Biochemist: The target is vitellogenin-1 (vit-1) from Caenorhabditis elegans: SVCKVQKNQIRTFDDVLYNTPLTTCYSLIAKDCSEEPTFAVLSKKTEKNSEEMIIKVIRGEQEIVAQLQNEEIRVKVDGKKILSEDYSAHQIERLGESDIVIELPEGEVRFDGYTIKTQLPSYSRKNQLCGLCGNNDDESTNEFYTSDNTETKDIEEFHRSYLLKNEECE

The starting antibody Fv, with heavy (HC) and light (LC) chains each numbered sequentially, is: VH: EVQLVQSGAEVKKPGSSVKVSCKASGGTFSSYAISWVRQAPGQGLEWMGVIIPIFGKANYAQKFQGRVTITADESTSTAYMELSSLRSEDTAVYYCARGPSYRTTFDYWGQGTLVTVSS VL: NFMLTQPHSVSESPGKTVTISCTRSSGSIASDYVQWYQQRPGSAPTTVIYEDDQRPSGVPDRFSGSIDSSSNSASLTISGLKTEDEADYYCQSYDSSNHYWVFGGGTKLTVL

Predicted complex (target, then binder):
Amino acid sequence: SVCKVQKNQIRTFDDVLYNTPLTTCYSLIAKDCSEEPTFAVLSKKTEKNSEEMIIKVIRGEQEIVAQLQNEEIRVKVDGKKILSEDYSAHQIERLGESDIVIELPEGEVRFDGYTIKTQLPSYSRKNQLCGLCGNNDDESTNEFYTSDNTETKDIEEFHRSYLLKNEECE
Amino acid sequence: EVQLVQSGAEVKKPGSSVKVSCKASGGTFSSYAISWVRQAPGQGLEWMGVIIPIFGKANYAQKFQGRVTITADESTSTAYMELSSLRSEDTAVYYCARGPSYRTTFDYWGQGTLVTVSS
Amino acid sequence: NFMLTQPHSVSESPGKTVTISCTRSSGSIASDYVQWYQQRPGSAPTTVIYEDDQRPSGVPDRFSGSIDSSSNSASLTISGLKTEDEADYYCQSYDSSNHYWVFGGGTKLTVL
Repeated sequence: SVCKVQKNQIRTFDDVLYNTPLTTCYSLIAKDCSEEPTFAVLSKKTEKNSEEMIIKVIRGEQEIVAQLQNEEIRVKVDGKKILSEDYSAHQIERLGESDIVIELPEGEVRFDGYTIKTQLPSYSRKNQLCGLCGNNDDESTNEFYTSDNTETKDIEEFHRSYLLKNEECE
Repeated sequence: EVQLVQSGAEVKKPGSSVKVSCKASGGTFSSYAISWVRQAPGQGLEWMGVIIPIFGKANYAQKFQGRVTITADESTSTAYMELSSLRSEDTAVYYCARGPSYRTTFDYWGQGTLVTVSS
Repeated sequence: NFMLTQPHSVSESPGKTVTISCTRSSGSIASDYVQWYQQRPGSAPTTVIYEDDQRPSGVPDRFSGSIDSSSNSASLTISGLKTEDEADYYCQSYDSSNHYWVFGGGTKLTVL
């Protein structure tokens, strides 16, 4: 299953397409919401009116932040900038000047500054995923689950429940 | 402005547990790393562990593994540190501190919570 | 596992310059960024230097940080000393091999 975030739109793991007005505040894109979390993927816009994004991937004891700067992907692991020759030591693969893959325990995240593709095995994800990418339950109805696991047909309520608002953004 | 406000001082008996809270306001909580650091009287700073609240899994210094539990409640923007099987040498001021990731500087500190362990 | 060793105390007169060292016991001091914290009596620490040599907003430029690979140490230098600089100072670095923060033992700065 693949979730795609691009141009203020998300195509969920369950192939549901909707508009997502990402902001300069982080939003939760996808997370292992089991009792033993293994990963989380967050994203925000670099600027209010930009399609360019910053991603934050938490996996195990590492935090990886990536963004496009001067047409080149810049990667920080736990806040320290790393060079492309060191990517493999951090389970990151450079596919091009502005295109990387970050490994997850059972999947991957591909990012180029404008598009986030989160790929996970469909058979191992029942009822344990949360975020704007949905729960990967193989249902494409217009019902979404908020961060407190409440069903809603209100897409704005769904978006707000995964938005990490604070006074420093938006 | 960002503020980290901790719970008040506590006096505890050996063998008991203490749970200190750290409430964040005025800034980012869920995606930032919240660390706990303690300082015994007349001693230096000692890192205990860290949590990124949105991720929900804490990492602990080896010295405290098995005795410390660090948690976070995103709905109240509050982190907690619980230390069990208290001994007199656990008497210290306990601080929470925030940073944008696991290995970045701490950009804000709580005021500290004095925990006194005495019989 | 590495340790960061600082002198226990330093003293100097107002207007003069002091340097506080922070020596890493194993592995390179340059492997991870070094931070410096100031702690006045009865108060929580505050950051005066991060990422080896950067100052947070509001920290005077008379505070500076540096790295010396040959002695495997970091230094905090405070020029133009003022009585308000009297405090404890801690260096800090990250042990990436063991995934935890290491603090130096602290240095008491006295301004006489």

All structures and changes in binding here are predictions, not measurements.

The first round combines HC Gly27Tyr, Ser31Asn, Pro100His and Thr104Gln with LC Asp32Gln. Would you keep or drop it?

Structural biologist: Drop it; predicted binding suffers badly. Originally, HC Ser31 in CDR-H1 makes a backbone hydrogen bond to target Lys56, HC Thr104 in CDR-H3 rests against target Gly79, and the other three only graze the target. The variant has no reliable bound model, so no single substitution can be blamed.

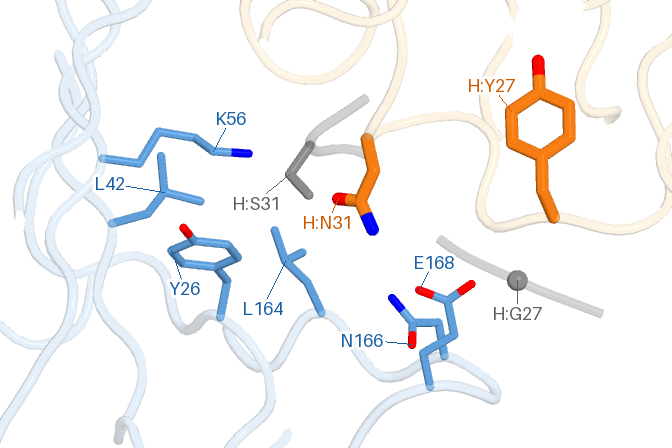
HC Ser31Asn and Gly27Tyr, old side chains gray and new ones orange, with target residues including Lys56, Asn166 and Glu168 in blue. Only one of the repeated predictions is pictured each time, with dashes for its possible hydrogen bonds; only those that persist from model to model count as bonds in the text.

Biochemist: What follows from HC Ser31Gln, Ile54Gln and Ser101His?

Structural biologist: Decline, predicted to be large, so the starting design stays. HC Ile54 in CDR-H2 normally nestles against target Leu28 and Leu42, while HC Ser101 in CDR-H3 hydrogen-bonds to the target backbone at Asp78 and Gly79. No convincing pose emerges afterward. Polar glutamine may suit those leucines poorly, but its effect isn't isolated.

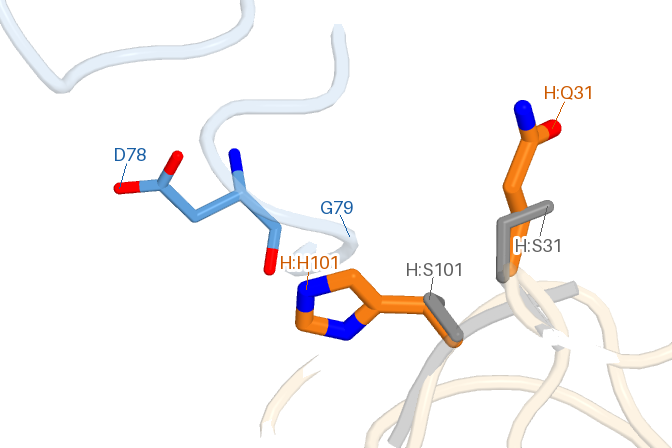
HC Ser101His and Ser31Gln with target Asp78 and Gly79, the old binder superimposed on the new pose.

Biochemist: Do HC Ser31Ile and Tyr32His with LC Asp32Asn, Tyr33Phe and Asp53Tyr reduce affinity?

Structural biologist: No, predicted affinity rises greatly, and this becomes the current lead. HC residue 31 trades its bond to target Lys56 for packing against target Tyr26, a natural partner for nonpolar isoleucine. HC His32, LC Asn32 and LC Tyr53 make no lasting contact, and LC Phe33 only brushes target Lys80. Elsewhere, HC Phe55 reaches target Ala40 and HC Asn59 hydrogen-bonds to target Glu61, though HC Ser101 loses its bonds to the target backbone. The credit belongs to the whole set.

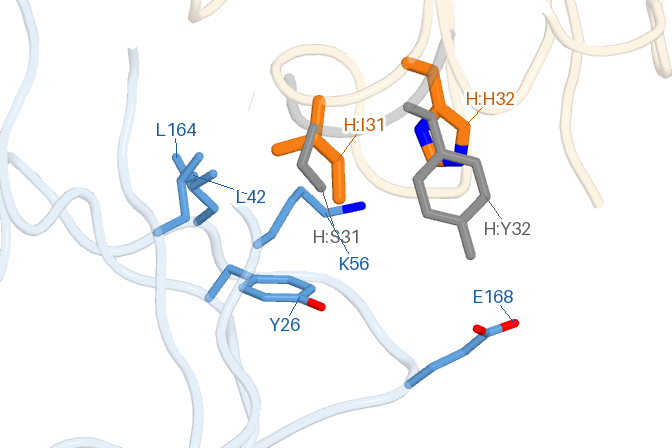
HC Ser31Ile and Tyr32His with target Tyr26, Lys56 and Glu168.

Biochemist: What's the binding outcome of HC Ile31Asp and His32Tyr with LC His99Lys?

Structural biologist: A predicted reduction, so the current lead stands. HC Asp31 leaves target Tyr26 to touch Leu164 and form a salt bridge with Lys56, while HC Tyr32 stays unengaged. In CDR-L3, LC Lys99 still touches target Glu61 but lacks histidine's hydrogen bond, and HC Arg103 loses a salt bridge to that glutamate. The new ion pair apparently cannot repay these losses.

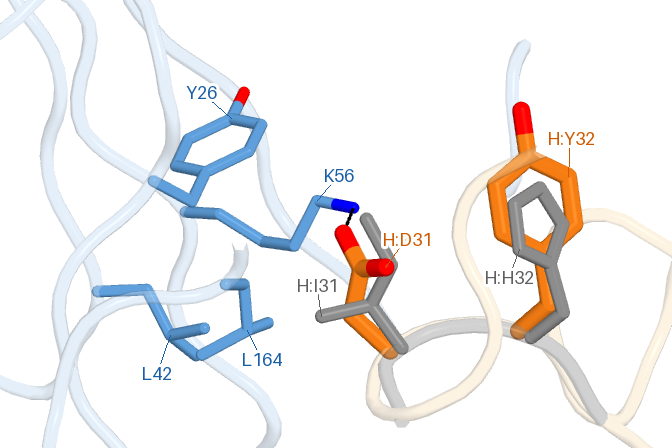
HC Ile31Asp and His32Tyr with target Tyr26, Lys56 and Leu164.

Biochemist: Do HC Ser101Asn and LC His99Arg make the antibody stick better?

Structural biologist: Yes, modelled binding improves slightly, and both enter the current lead. Long, positively charged LC Arg99 forms a salt bridge with target Glu61, hydrogen-bonds to its backbone and touches target Gln62. HC residue 101 shifts its packing from target Glu63 to Asp78. Either substitution could be responsible, and contacts lost by HC Phe55 and Asn59 may limit the gain.

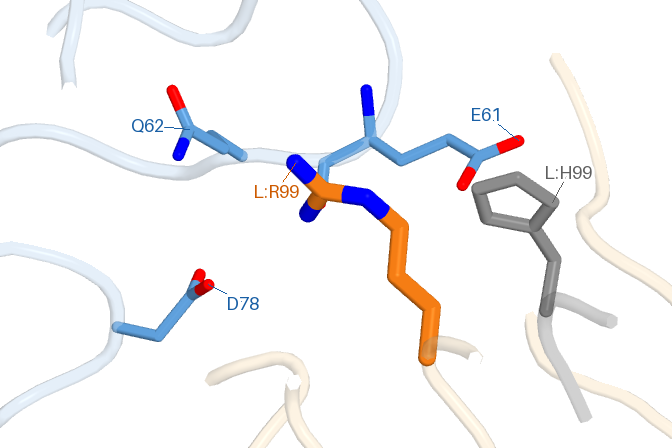
LC His99Arg with target Glu61, Gln62 and Asp78.

Biochemist: Would you keep or drop HC Thr28Tyr with Ile52Arg?

Structural biologist: Drop the pair; computed binding suffers. In CDR-H1, HC residue 28 exchanges its hydrogen bond to target Asn166 for one to the target Tyr26 backbone, and packs more broadly. In CDR-H2, HC Arg52 meets target Ile58 as isoleucine does. However, the antibody shifts, separating HC Ser30, Ile31 and Ile54 from target Leu164, Tyr26 and Leu28, respectively.

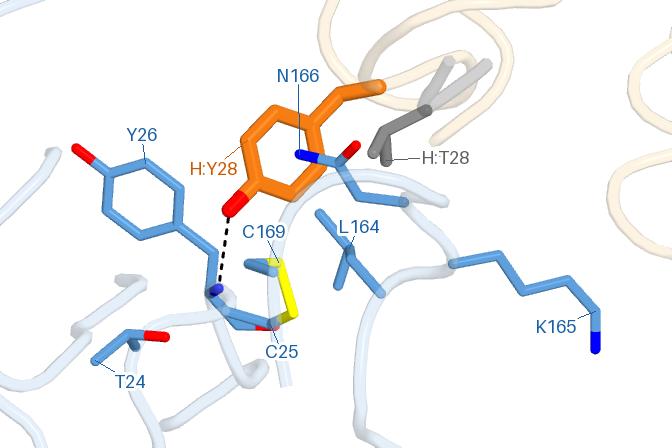
HC Thr28Tyr with target Tyr26, Leu164 and Asn166.

Biochemist: Does HC Ile52Arg alone reduce affinity?

Structural biologist: Yes, predicted affinity falls sharply, and it is discarded. Isoleucine makes a hydrophobic contact with target Ile58, whereas arginine yields no dependable pose. A long, charged side chain probably fits poorly here, which could also explain the previous round.

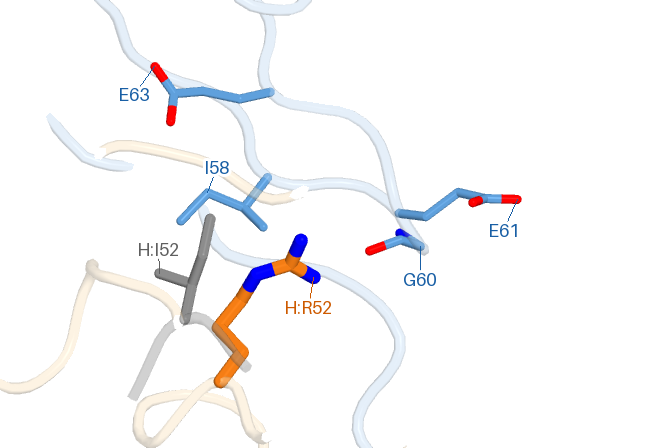
HC Ile52Arg with target Ile58, Gly60, Glu61 and Glu63.

Biochemist: What's the outcome of HC Ile54Leu?

Structural biologist: No meaningful shift in predicted binding, so isoleucine stays. Leucine preserves both the packing against target Leu28 and Leu42 and the backbone hydrogen bond to target Lys31. This patch seems to accept either branched hydrophobic shape.

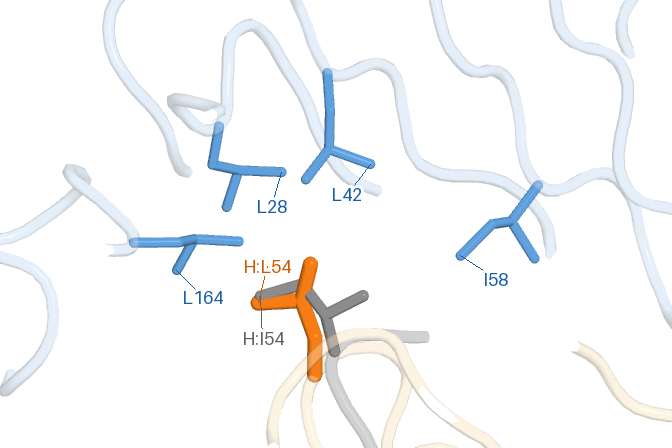
HC Ile54Leu with target Leu28, Leu42, Ile58 and Leu164.

Biochemist: Does HC Arg103Lys make it stick better?

Structural biologist: No, modelled binding stays roughly level, and arginine remains. This CDR-H3 arginine lies against target Asp78, near the like charge of target Lys80. Lysine forms a salt bridge with that aspartate and touches target Glu61, but HC Ile54 loses target Leu42 and HC Tyr102 loses target Gln62. Gains and losses may cancel.

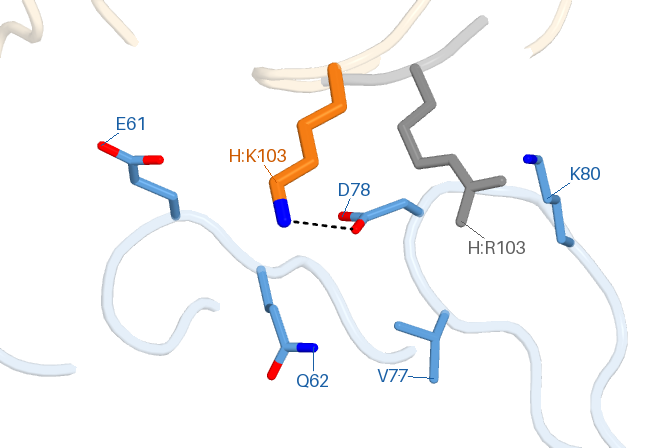
HC Arg103Lys with target Glu61, Asp78 and Lys80.

Biochemist: Would you keep or drop the reversions HC His32Tyr and LC Phe33Tyr?

Structural biologist: Either way; predicted binding hardly moves, and the current lead is unchanged. HC residue 32 still lacks a stable contact. With its hydroxyl restored, LC Tyr33 in CDR-L1 hydrogen-bonds to target Lys80 and lies against it. That may be offset by packing lost at HC Ile31, Ile52 and Ile54.

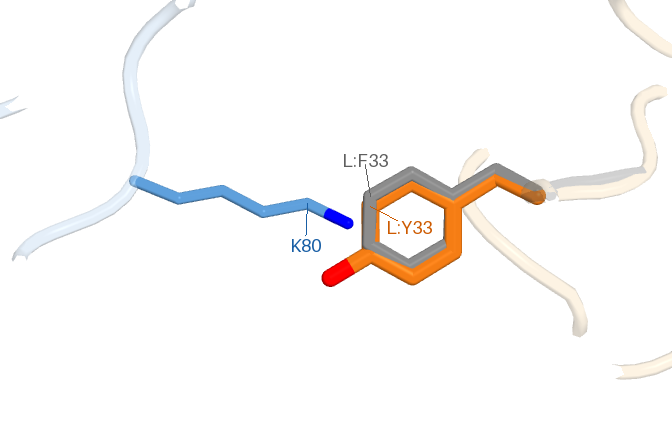
LC Phe33Tyr with target Lys80, the old binder superimposed on the new pose.

Biochemist: Give me a verdict on HC Ile31Thr and Thr105Ala with LC Arg99His.

Structural biologist: Improvement, predicted to be slight, and all three join the current lead. The smaller HC Thr31 leaves target Tyr26 and only skims Leu42, Lys56 and Leu164. LC His99 hydrogen-bonds to target Glu61 without arginine's salt bridge, and HC residue 105 in CDR-H3 has no persistent contact in either form. These contacts don't explain the gain. It may come indirectly, as HC Ile54 reaches target Leu164, and HC Phe55 gains target Gly60 and a backbone hydrogen bond to target Lys31.

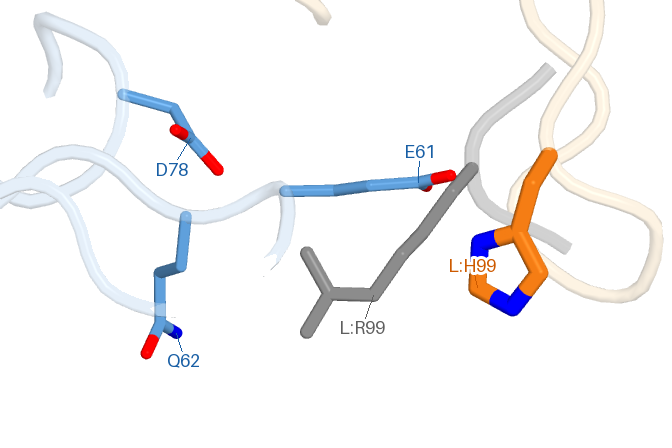
LC Arg99His with target Glu61, Gln62 and Asp78.

Biochemist: Does HC Thr28Tyr alone reduce affinity?

Structural biologist: No, predicted affinity seems steady, and threonine stays. Tyrosine again gives up the hydrogen bond to target Asn166 for one to the target Tyr26 backbone, spreading its ring across both residues and target Leu164. Meanwhile HC Ile54 and Phe55 lose some packing, so the larger side chain may simply redistribute contact.

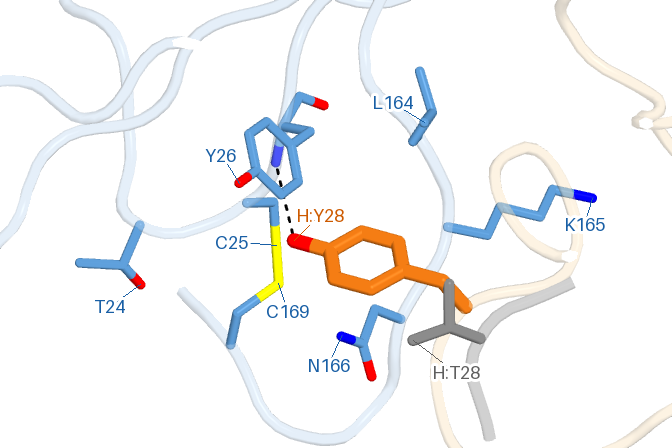
HC Thr28Tyr with target Tyr26, Leu164, Lys165 and Asn166.

Biochemist: What's the outcome of HC His32Tyr, Ala33Val and Ala105Thr?

Structural biologist: A large predicted reduction, so none is adopted. These positions have no stable target contact in the current lead, yet the variant cannot be placed reliably. HC Tyr32 and Thr105 both occur in the starting design, so suspicion falls on HC Val33 in CDR-H1. Its branching might disturb the loop, though that isn't tested separately.

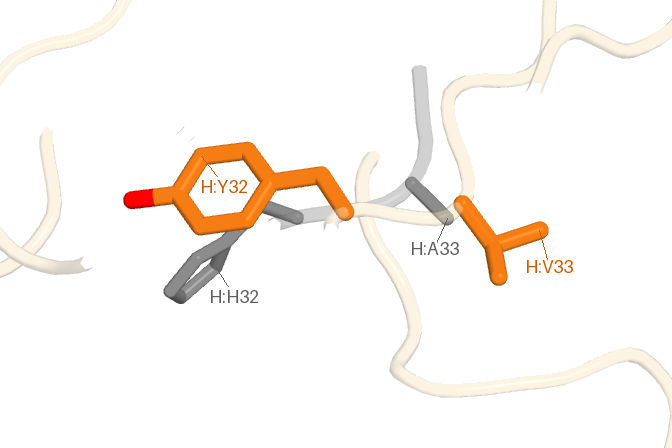
HC Ala33Val and His32Tyr, with no target residue near enough to draw.

Biochemist: Does HC Pro100Asn make it stick better?

Structural biologist: No, modelled binding is far worse, and proline stays. It only grazes target Glu63, yet asparagine leaves no credible pose. Proline restricts its backbone, so it may hold CDR-H3 in a shape that lets its neighbours engage.

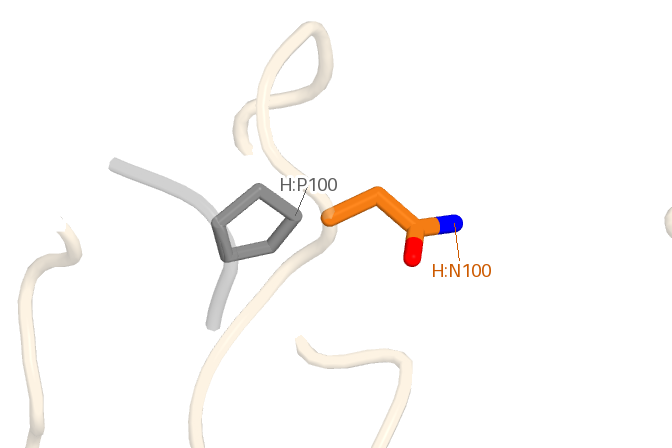
HC Pro100Asn, with no target residue near enough to draw.

Biochemist: Would you keep or drop HC Thr28Tyr with LC Tyr53Asn?

Structural biologist: Either way; computed binding is about the same, and neither is carried forward. HC Tyr28 again covers target Tyr26, Leu164 and Asn166, while HC Ile54 again loses target Leu42 and Leu164. LC residue 53 in CDR-L2 makes no lasting contact before or after, suggesting it matters little here.

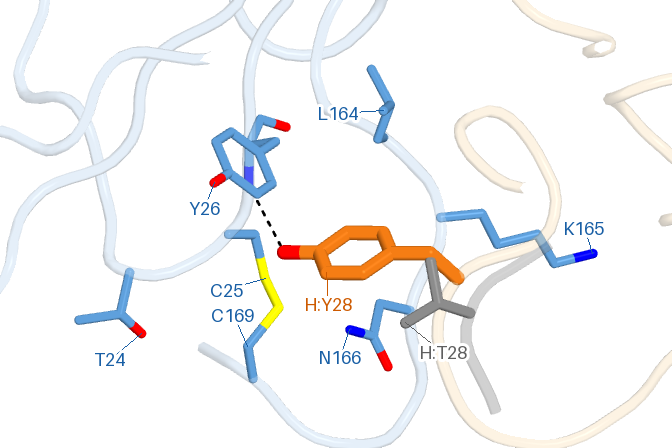
HC Thr28Tyr with target Tyr26, Leu164 and Asn166.

Biochemist: Which design is best overall?

Structural biologist: The one from round eleven: VH: EVQLVQSGAEVKKPGSSVKVSCKASGGTFSTHAISWVRQAPGQGLEWMGVIIPIFGKANYAQKFQGRVTITADESTSTAYMELSSLRSEDTAVYYCARGPNYRTAFDYWGQGTLVTVSS VL: NFMLTQPHSVSESPGKTVTISCTRSSGSIASNFVQWYQQRPGSAPTTVIYEDYQRPSGVPDRFSGSIDSSSNSASLTISGLKTEDEADYYCQSYDSSNHYWVFGGGTKLTVL

It carries HC Ser31Thr, Tyr32His, Ser101Asn and Thr105Ala with LC Asp32Asn, Tyr33Phe and Asp53Tyr. It is predicted to bind far better than the start, with moderate confidence in the modelled interface.

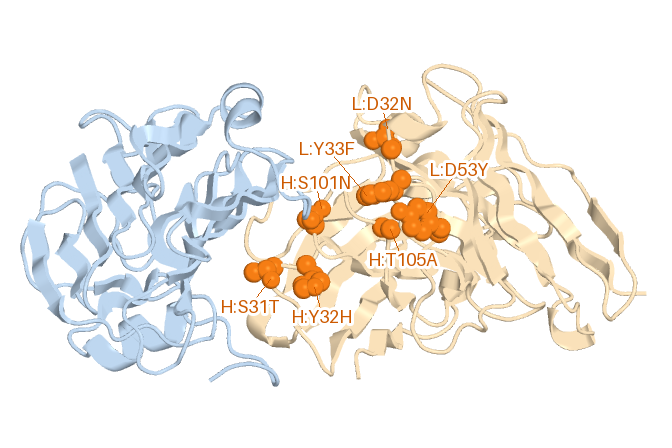
The whole final complex, with the target pale blue, the antibody pale orange and side chains that differ from the start as orange spheres.

Biochemist: What does this target want from a binder?

Structural biologist: The predictions favor a hydrophobic CDR-H2. HC Ile52 meets target Ile58, isoleucine or leucine at HC 54 covers target Leu28 and Leu42, and aromatic HC Phe55 lies across target Pro37 to Ala40, Ile58 and Gly60. Backbone hydrogen bonds tie this loop to target Lys31.

Around that core, they favor polar partners for the target's acids. HC Asn59, LC Tyr94 and LC His99 hydrogen-bond to target Glu61, HC Asn101 bonds to target Glu63, and arginine or lysine at HC 103 pairs with target Asp78. Near target Asn166, HC 28 accepts threonine or tyrosine.

They also favor keeping HC Pro100 and probably a small residue at HC 33, while avoiding arginine at HC 52 and possibly a polar residue at HC 54. An added hydrogen bond or salt bridge often brings no predicted gain when contacts elsewhere loosen.